Biochemist: The target is a VRR-NUC domain-containing protein, or possibly one domain of it: MKILEKELEQKLVQGVKRLGGWALKFTSPGQDGVPDRIVMMPGKTYFVEMKAPGEKPRPLQQVVIRRMRRLHQKVFTVDSEEELAKLLQYMLDDQCKIDRRAML

The starting minibinder is: EIIRINKSEATADSIVRRAREVMGPSKSRLAERLARRAGREAIETIEEMRDKGFEVESIYLGRRRDAISIVIFFRSKNSEVPVAIMRVIND

Structure prediction before any mutation:
């Protein structure tokens, strides 16, 4: 059974909240194609593009995402619960690394 | 790599078995300790959330070097708002 994009968004928001972060809708007046969400974790920021299962970013979104990645920003596309689970695990791992550095 | 466990197989024995698979073919003491802890912590989380009115929907297990990561998605009978609980099991 396919997961709805709205359900994936809700899982992202709640999962990020559980990790101590904040997931907000992201818009940029004057620039179409930015990712759907900005995710702020302690000491780190991620951008997340949510898609329905099997959908890919539109051409403009791909250009914007590529540009953001060239600027070393963390940008993810999530089109499944499995990809969301991988992202949440990635953010948790990042937090463990940051906590270790803050203790130095 | 990540392993999905359906809610119909969300038992301690099944989770430990799948956690062993995530750690790989080696039967090291570390892999066994981590797999057993993963099963215990997942079931404790599932039971705690059930007491709060949430039912397990799916469990995802991943390996990162000498650690097991766990993501559990829950759903409430009375709400469409899902919940995700994350754990890292390391030595």
């Amino acid at each position: 059974m396919k997961i709805l994009e709205k359900e994936l968004e809700q899982k992202l928001v709640q999962g990020v909240k559980r990790l101590g972060g904040w997931a907000l809708k992201f818009t940029s007046p004057g620039q179409d194609g930015v990712p759907d969400r900005i995710v702020m974790m302690p000491g780190k920021t991620y951008f997340v593009e949510m898609k329905a299962p099997g959908e890919k970013p539109r051409p403009l979104q791909q250009v914007v995402i590529r540009r953001m990645r060239r600027l070393h920003q963390k940008v993810f596309t999530v089109d499944s619960e499995e990809e969301l689970a991988k992202l949440l695990q990635y953010m948790l791992d990042d937090q463990c690394k940051i906590d270790r550095r803050a203790m130095l | 790599e990540i392993i999905r466990i359906n809610k119909s197989e969300a038992t301690a024995d099944s989770i430990v078995r799948r956690a062993r698979e995530v750690m790989g073919p080696s039967k090291s003491r570390l892999a066994e300790r981590l797999a057993r802890r993963a099963g215990r912590e997942a079931i404790e989380t599932i039971e705690e959330m059930r007491d709060k009115g949430f039912e397990v929907e799916s469990i995802y297990l991943g390996r990162r070097r000498d650690a097991i990561s766990i993501v559990i998605f829950f759903r409430s009978k009375n709400s469409e708002v899902p919940v995700a609980i994350m754990r890292v099991i390391n030595d």

Where do they meet?

Structural biologist: The binder lays its strands across target helices, covering a nonpolar patch around A85, L88 and L92 bordered by K11, R18, E81, Q89 and D93. Every structure and binding effect here is computed, not measured.

Biochemist: The first mutant combines D13->E, S69->G and I85->T. Binder D13 has no steady contact, S69 hydrogen-bonds to target Q89, and I85 rests on target R18. Does it qualify as an improvement?

Structural biologist: It qualifies; predicted binding goes up, and it becomes the parent sequence. E13 stays clear of the target, G69 only grazes Q89, and T85 still meets R18. These contacts don't explain the gain or single out a mutation.

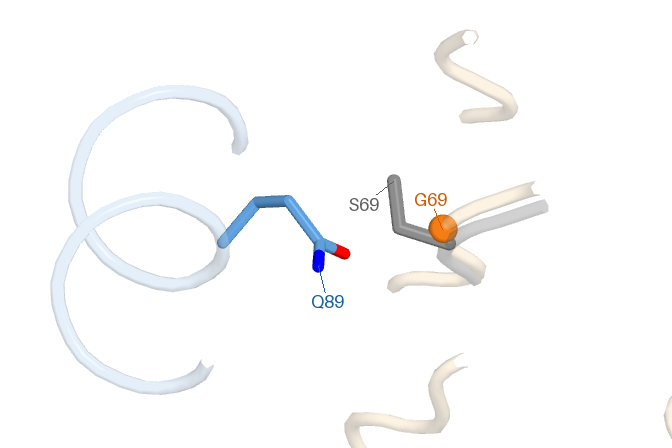
S69->G beside target Q89, with the old side chain gray, the new orange and target residues blue. The close-ups each come from a single predicted structure, whose polar contacts are dashed; only those that persist from model to model count as bonds in the text.

Biochemist: Binder E57, on strand 2, forms a salt bridge with target K11 near the acidic E7 and E81. What happens with E57->R?

Structural biologist: Binding likely drops sharply, and no reliable pose emerges. Reversing the charge probably turns attraction to K11 into repulsion.

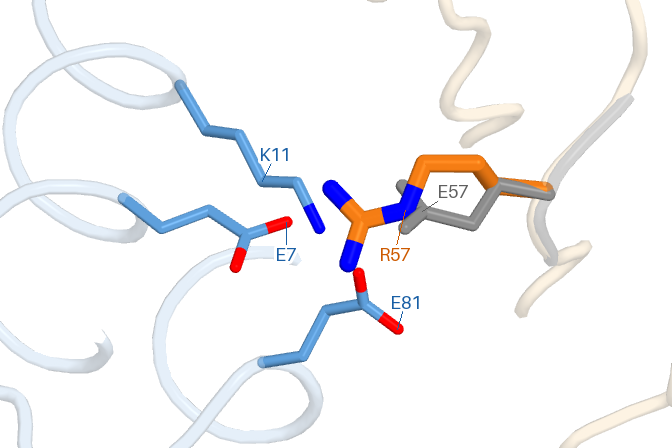
E57->R laid onto the parent pose, near target E7, K11 and E81.

Biochemist: Good or bad: R4->S, R64->Y and M86->A together? The arginines pair with target E81 and D93 respectively, and the methionine contacts G15, R18, L19 and L88.

Structural biologist: Very bad, as modelled. S4 loses contact, Y64 hydrogen-bonds to target Q89, and A86 touches L19 and L92. Losing salt bridges and nonpolar bulk could both contribute.

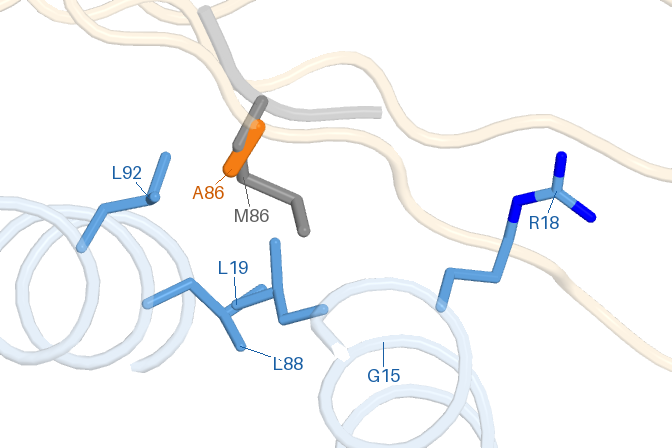
M86->A with target G15, R18, L19, L88 and L92.

Biochemist: Binder S26 lies in a loop with no steady target contact. Does S26->G hold on as well?

Structural biologist: About as well, by prediction. Glycine makes no contact either, and the parent sequence stays.

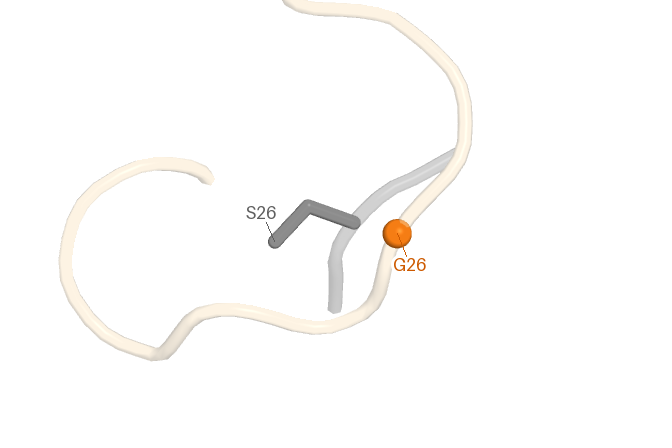
S26->G, with no target residue close enough to draw.

Biochemist: Binder F73, on strand 3, lies against target K11, E81, L84, A85 and L88. Binder A84 makes a backbone hydrogen bond to R18, and V88 touches L92. Would F73->Q, A84->G and V88->Y together loosen the grip?

Structural biologist: Yes, the predicted grip loosens greatly, leaving no dependable pose. Losing the ring is a plausible cause, but the other mutations may contribute.

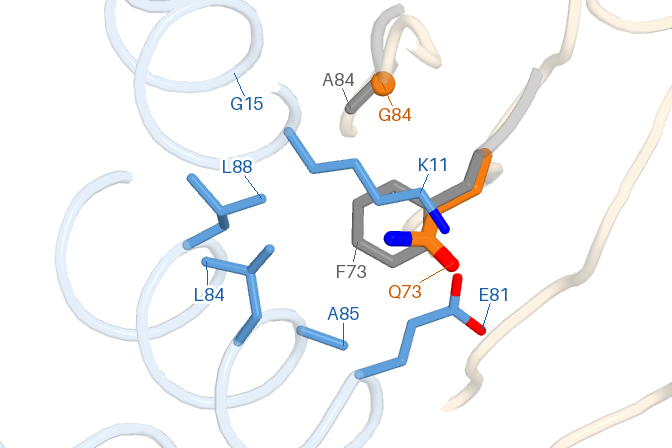
F73->Q and A84->G laid onto the parent pose, near target K11, G15, L84, A85 and L88.

Biochemist: Suppose R64->Y comes alone, replacing the salt bridge partner of target D93, near K97. What happens?

Structural biologist: Computed binding decreases steeply. Tyrosine touches both residues and hydrogen-bonds to K97, but that apparently cannot replace the charge pair.

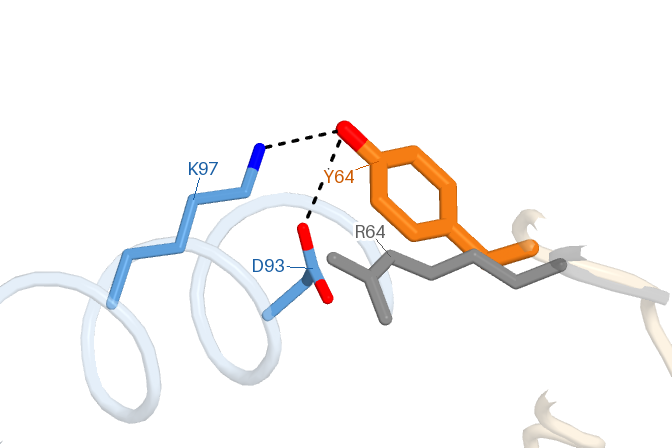
R64->Y beside target D93 and K97.

Biochemist: Back to the binder glutamate paired with target K11. Does E57->F count as an improvement?

Structural biologist: It doesn't; predicted binding plunges, without a trustworthy pose. Neither arginine nor phenylalanine can pair with K11, suggesting the acid matters despite its acidic neighbours.

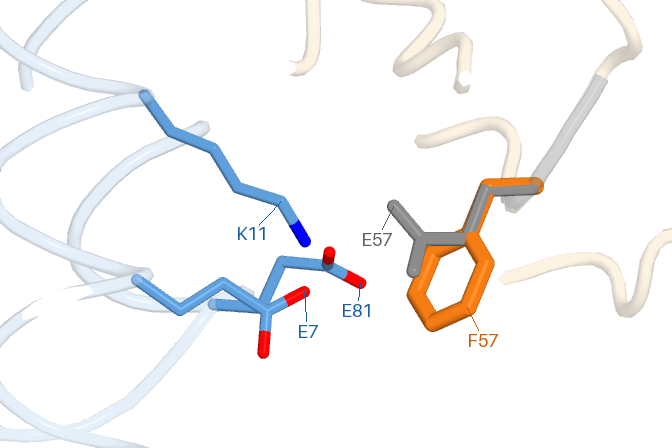
E57->F laid onto the parent pose, near target E7, K11 and E81.

Biochemist: What about F73->L alone, where the ring spans target K11, L84 and L88?

Structural biologist: Binding likely falls a long way, and the pose becomes uncertain. Leucine is nonpolar too, so the ring's size and flat shape seem important.

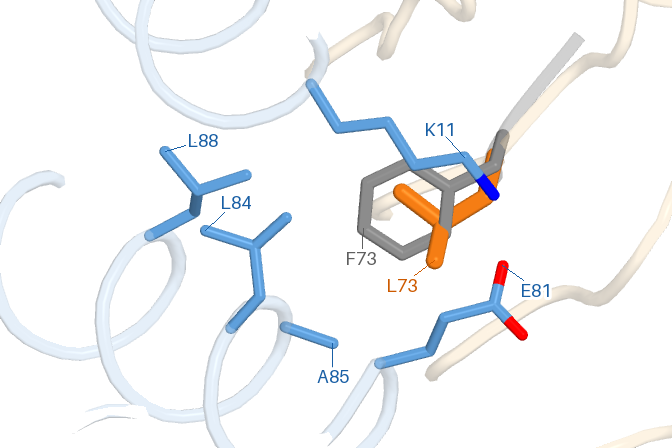
F73->L with target K11, E81, L84, A85 and L88.

Biochemist: Binder V71, on strand 3, rests on target A85. Is V71->E good or bad?

Structural biologist: Very bad in the prediction, with no convincing pose. A longer, charged side chain is probably costly to bury against alanine.

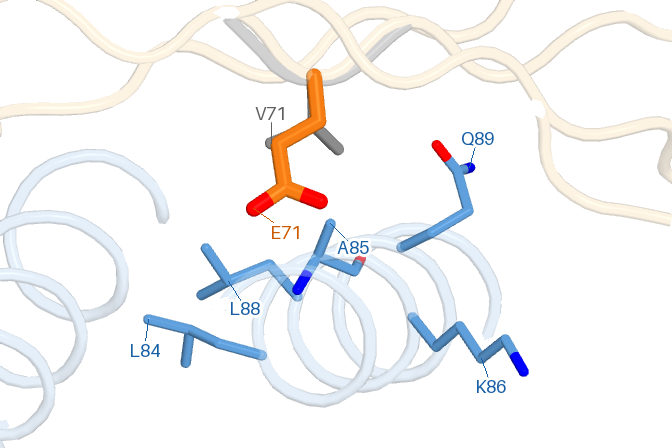
V71->E laid onto the parent pose, near target A85, L88 and Q89.

Biochemist: At that same contact with target A85, does V71->T hold on as well?

Structural biologist: Yes, and the model says even better, so this becomes the parent sequence. Threonine still touches A85 and hydrogen-bonds to its backbone and to target Q89. It probably suits this spot by keeping valine's shape while adding an uncharged hydroxyl.

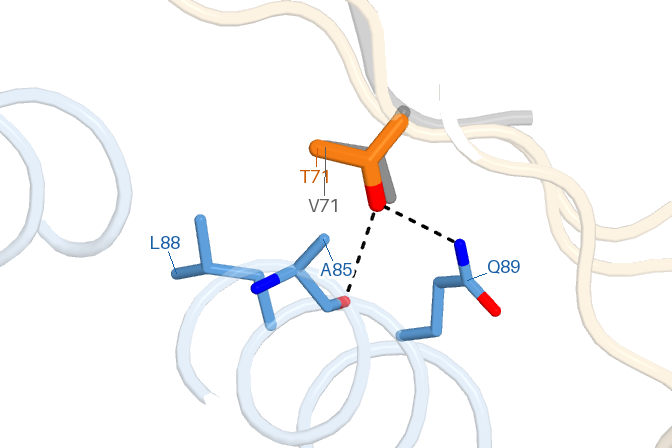
V71->T with target A85, L88 and Q89.

Biochemist: Binder S79 is a loop residue without steady target contact. Would S79->G lose grip?

Structural biologist: No, the predicted grip tightens, and we carry it forward. Glycine makes no contact itself, but binder V81 gains target Q10 and K11, and binder V83 gains K11, while T71 loses its bond to the A85 backbone. A more flexible loop may let its neighbours settle.

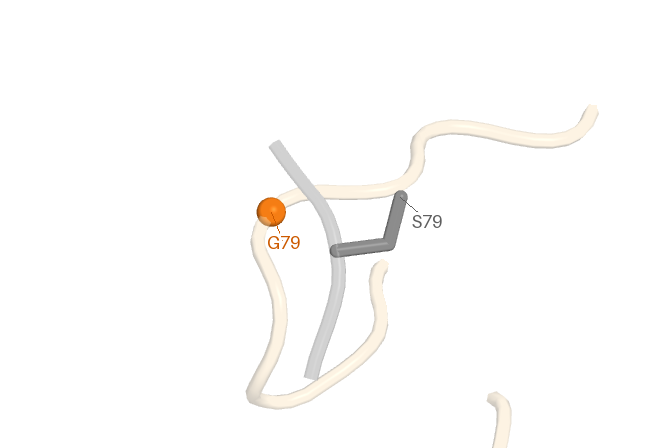
S79->G, with the old binder laid onto the new pose and no target residue close enough to draw.

Biochemist: In this parent sequence, binder T85 on strand 4 now lies against target L88, Q89 and L92. What does T85->V do?

Structural biologist: Predicted binding decreases greatly. Valine sits against target R18 instead, and binder V81 and V83 lose K11. Since the shapes are alike, the hydroxyl may help position this strand.

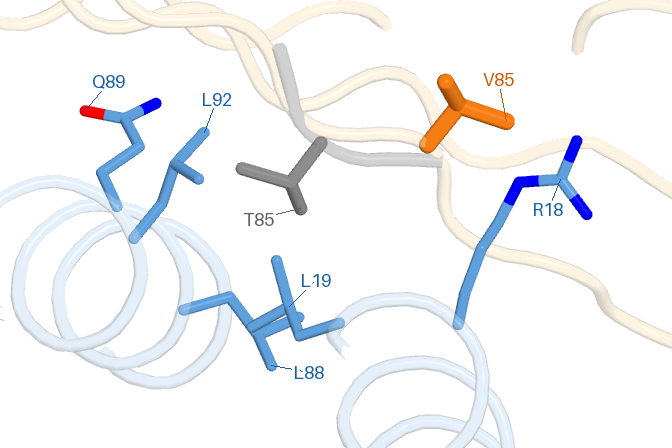
T85->V with target R18, L19, L88, Q89 and L92.

Biochemist: T85->I restores the starting residue at that contact with target L88, Q89 and L92. Is that an improvement?

Structural biologist: No, modelled binding goes far down. Isoleucine also moves to R18, with the same losses at K11. Both nonpolar replacements seem to favor a poorer strand placement.

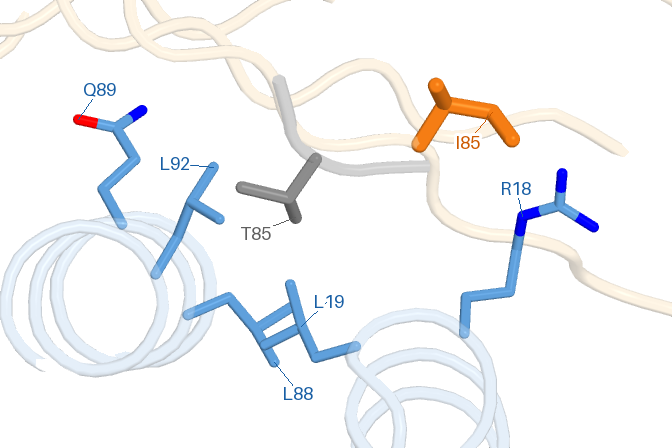
T85->I with target R18, L19, L88, Q89 and L92.

Biochemist: Binder loop residue V81 touches target Q10 and K11. What happens with V81->T?

Structural biologist: Binding likely drops heavily. Threonine only brushes target Q14, and binder V83 and A84 lose contacts. Valine probably anchors the loop against the nonpolar stems of Q10 and K11, where a hydroxyl fits poorly.

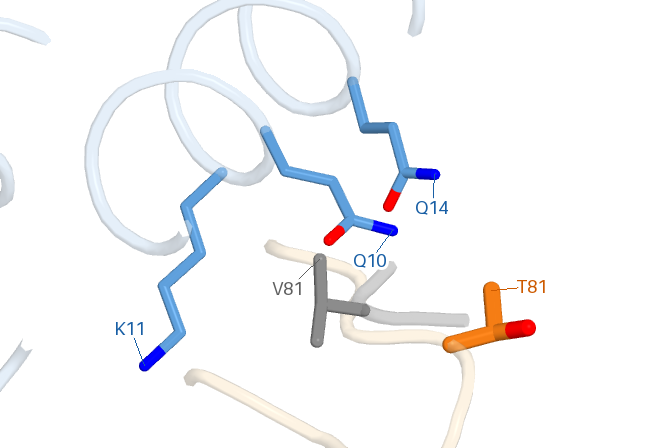
V81->T with target Q10, K11 and Q14.

Biochemist: Binder S58, on strand 2, hydrogen-bonds to target E81. Good or bad: S58->G?

Structural biologist: Neither, by prediction, so the parent sequence stays. The bond disappears and seems dispensable, perhaps because binder Y60 also bonds to E81.

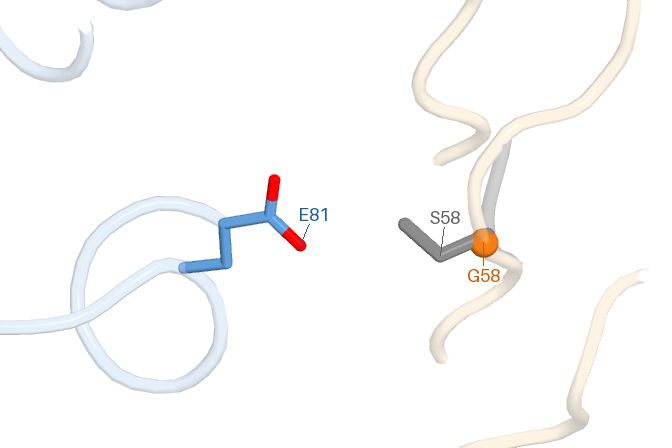
S58->G beside target E81.

Biochemist: Binder V83, on strand 4, sits against target K11 and G15. Does V83->Y hold on as well?

Structural biologist: No, it is expected to hold far less well. Tyrosine reaches target Q14 and hydrogen-bonds to R18, but binder V81 loses Q10 and K11. The ring is probably too large for the close approach that G15 allows.

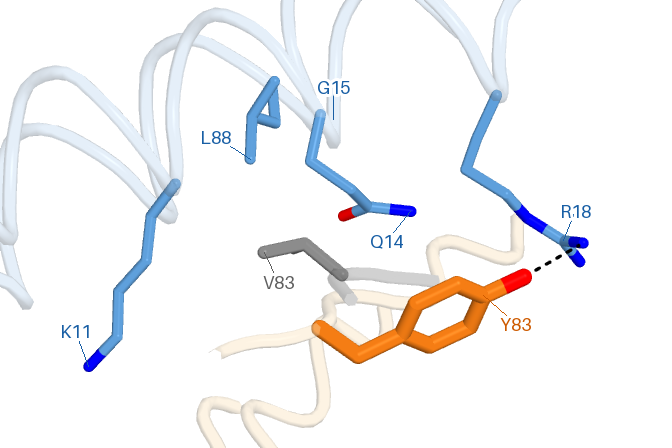
V83->Y with target K11, Q14, G15 and R18.

Biochemist: Binder R4 now only grazes target E81, and M86 grazes L92, while R87 contacts L92 and C96 and pairs with D93. Would R4->K, M86->E and R87->K together lose grip?

Structural biologist: Yes, the computed grip loosens greatly. K4 remains marginal, E86 lies against target L19 and L88, and K87 only skims L92. An acid among leucines and the lost salt bridge are both suspects.

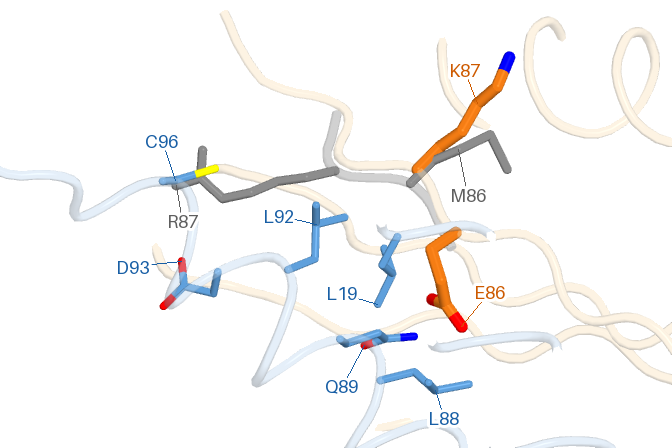
M86->E and R87->K with target L19, L88, L92, D93 and C96.

Biochemist: Which design is best overall?

Structural biologist: The one carrying D13->E, S69->G, V71->T, S79->G and I85->T, predicted to bind far better than the start, with a confidently modelled interface: EIIRINKSEATAESIVRRAREVMGPSKSRLAERLARRAGREAIETIEEMRDKGFEVESIYLGRRRDAIGITIFFRSKNGEVPVATMRVIND

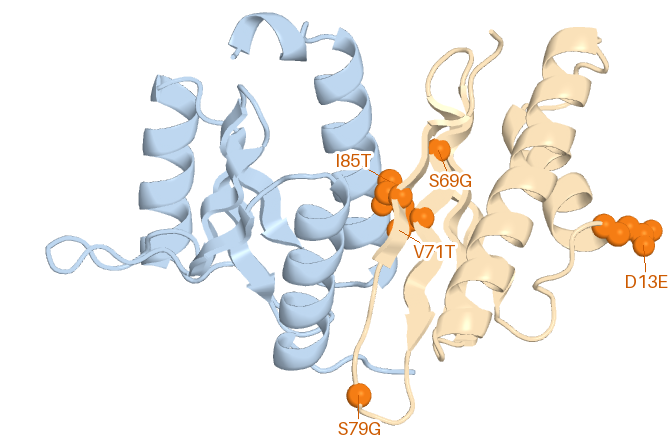
The final complex, with the target pale blue, the binder pale orange and changed side chains as orange spheres.

Biochemist: So what does this target want from a binder?

Structural biologist: The predictions favor an aromatic ring at binder position 73 over target L84 and A85, an acid at 57 for target K11, and arginine at 64 for target D93. Arginine at 87 may help there too, though it never changes alone. They favor threonine at binder 71 and 85, where nonpolar surface meets target Q89, compact valines at 81 and 83 against target K11, and glycine at 79 in the loop.

They argue against losing the salt bridges at binder 57 and 64, shrinking the ring at 73, putting an acid at 71 or adding bulk at 83. Even swaps between valine and threonine depend on the position: the hydroxyl is favored at 71 and 85, but disfavored at 81.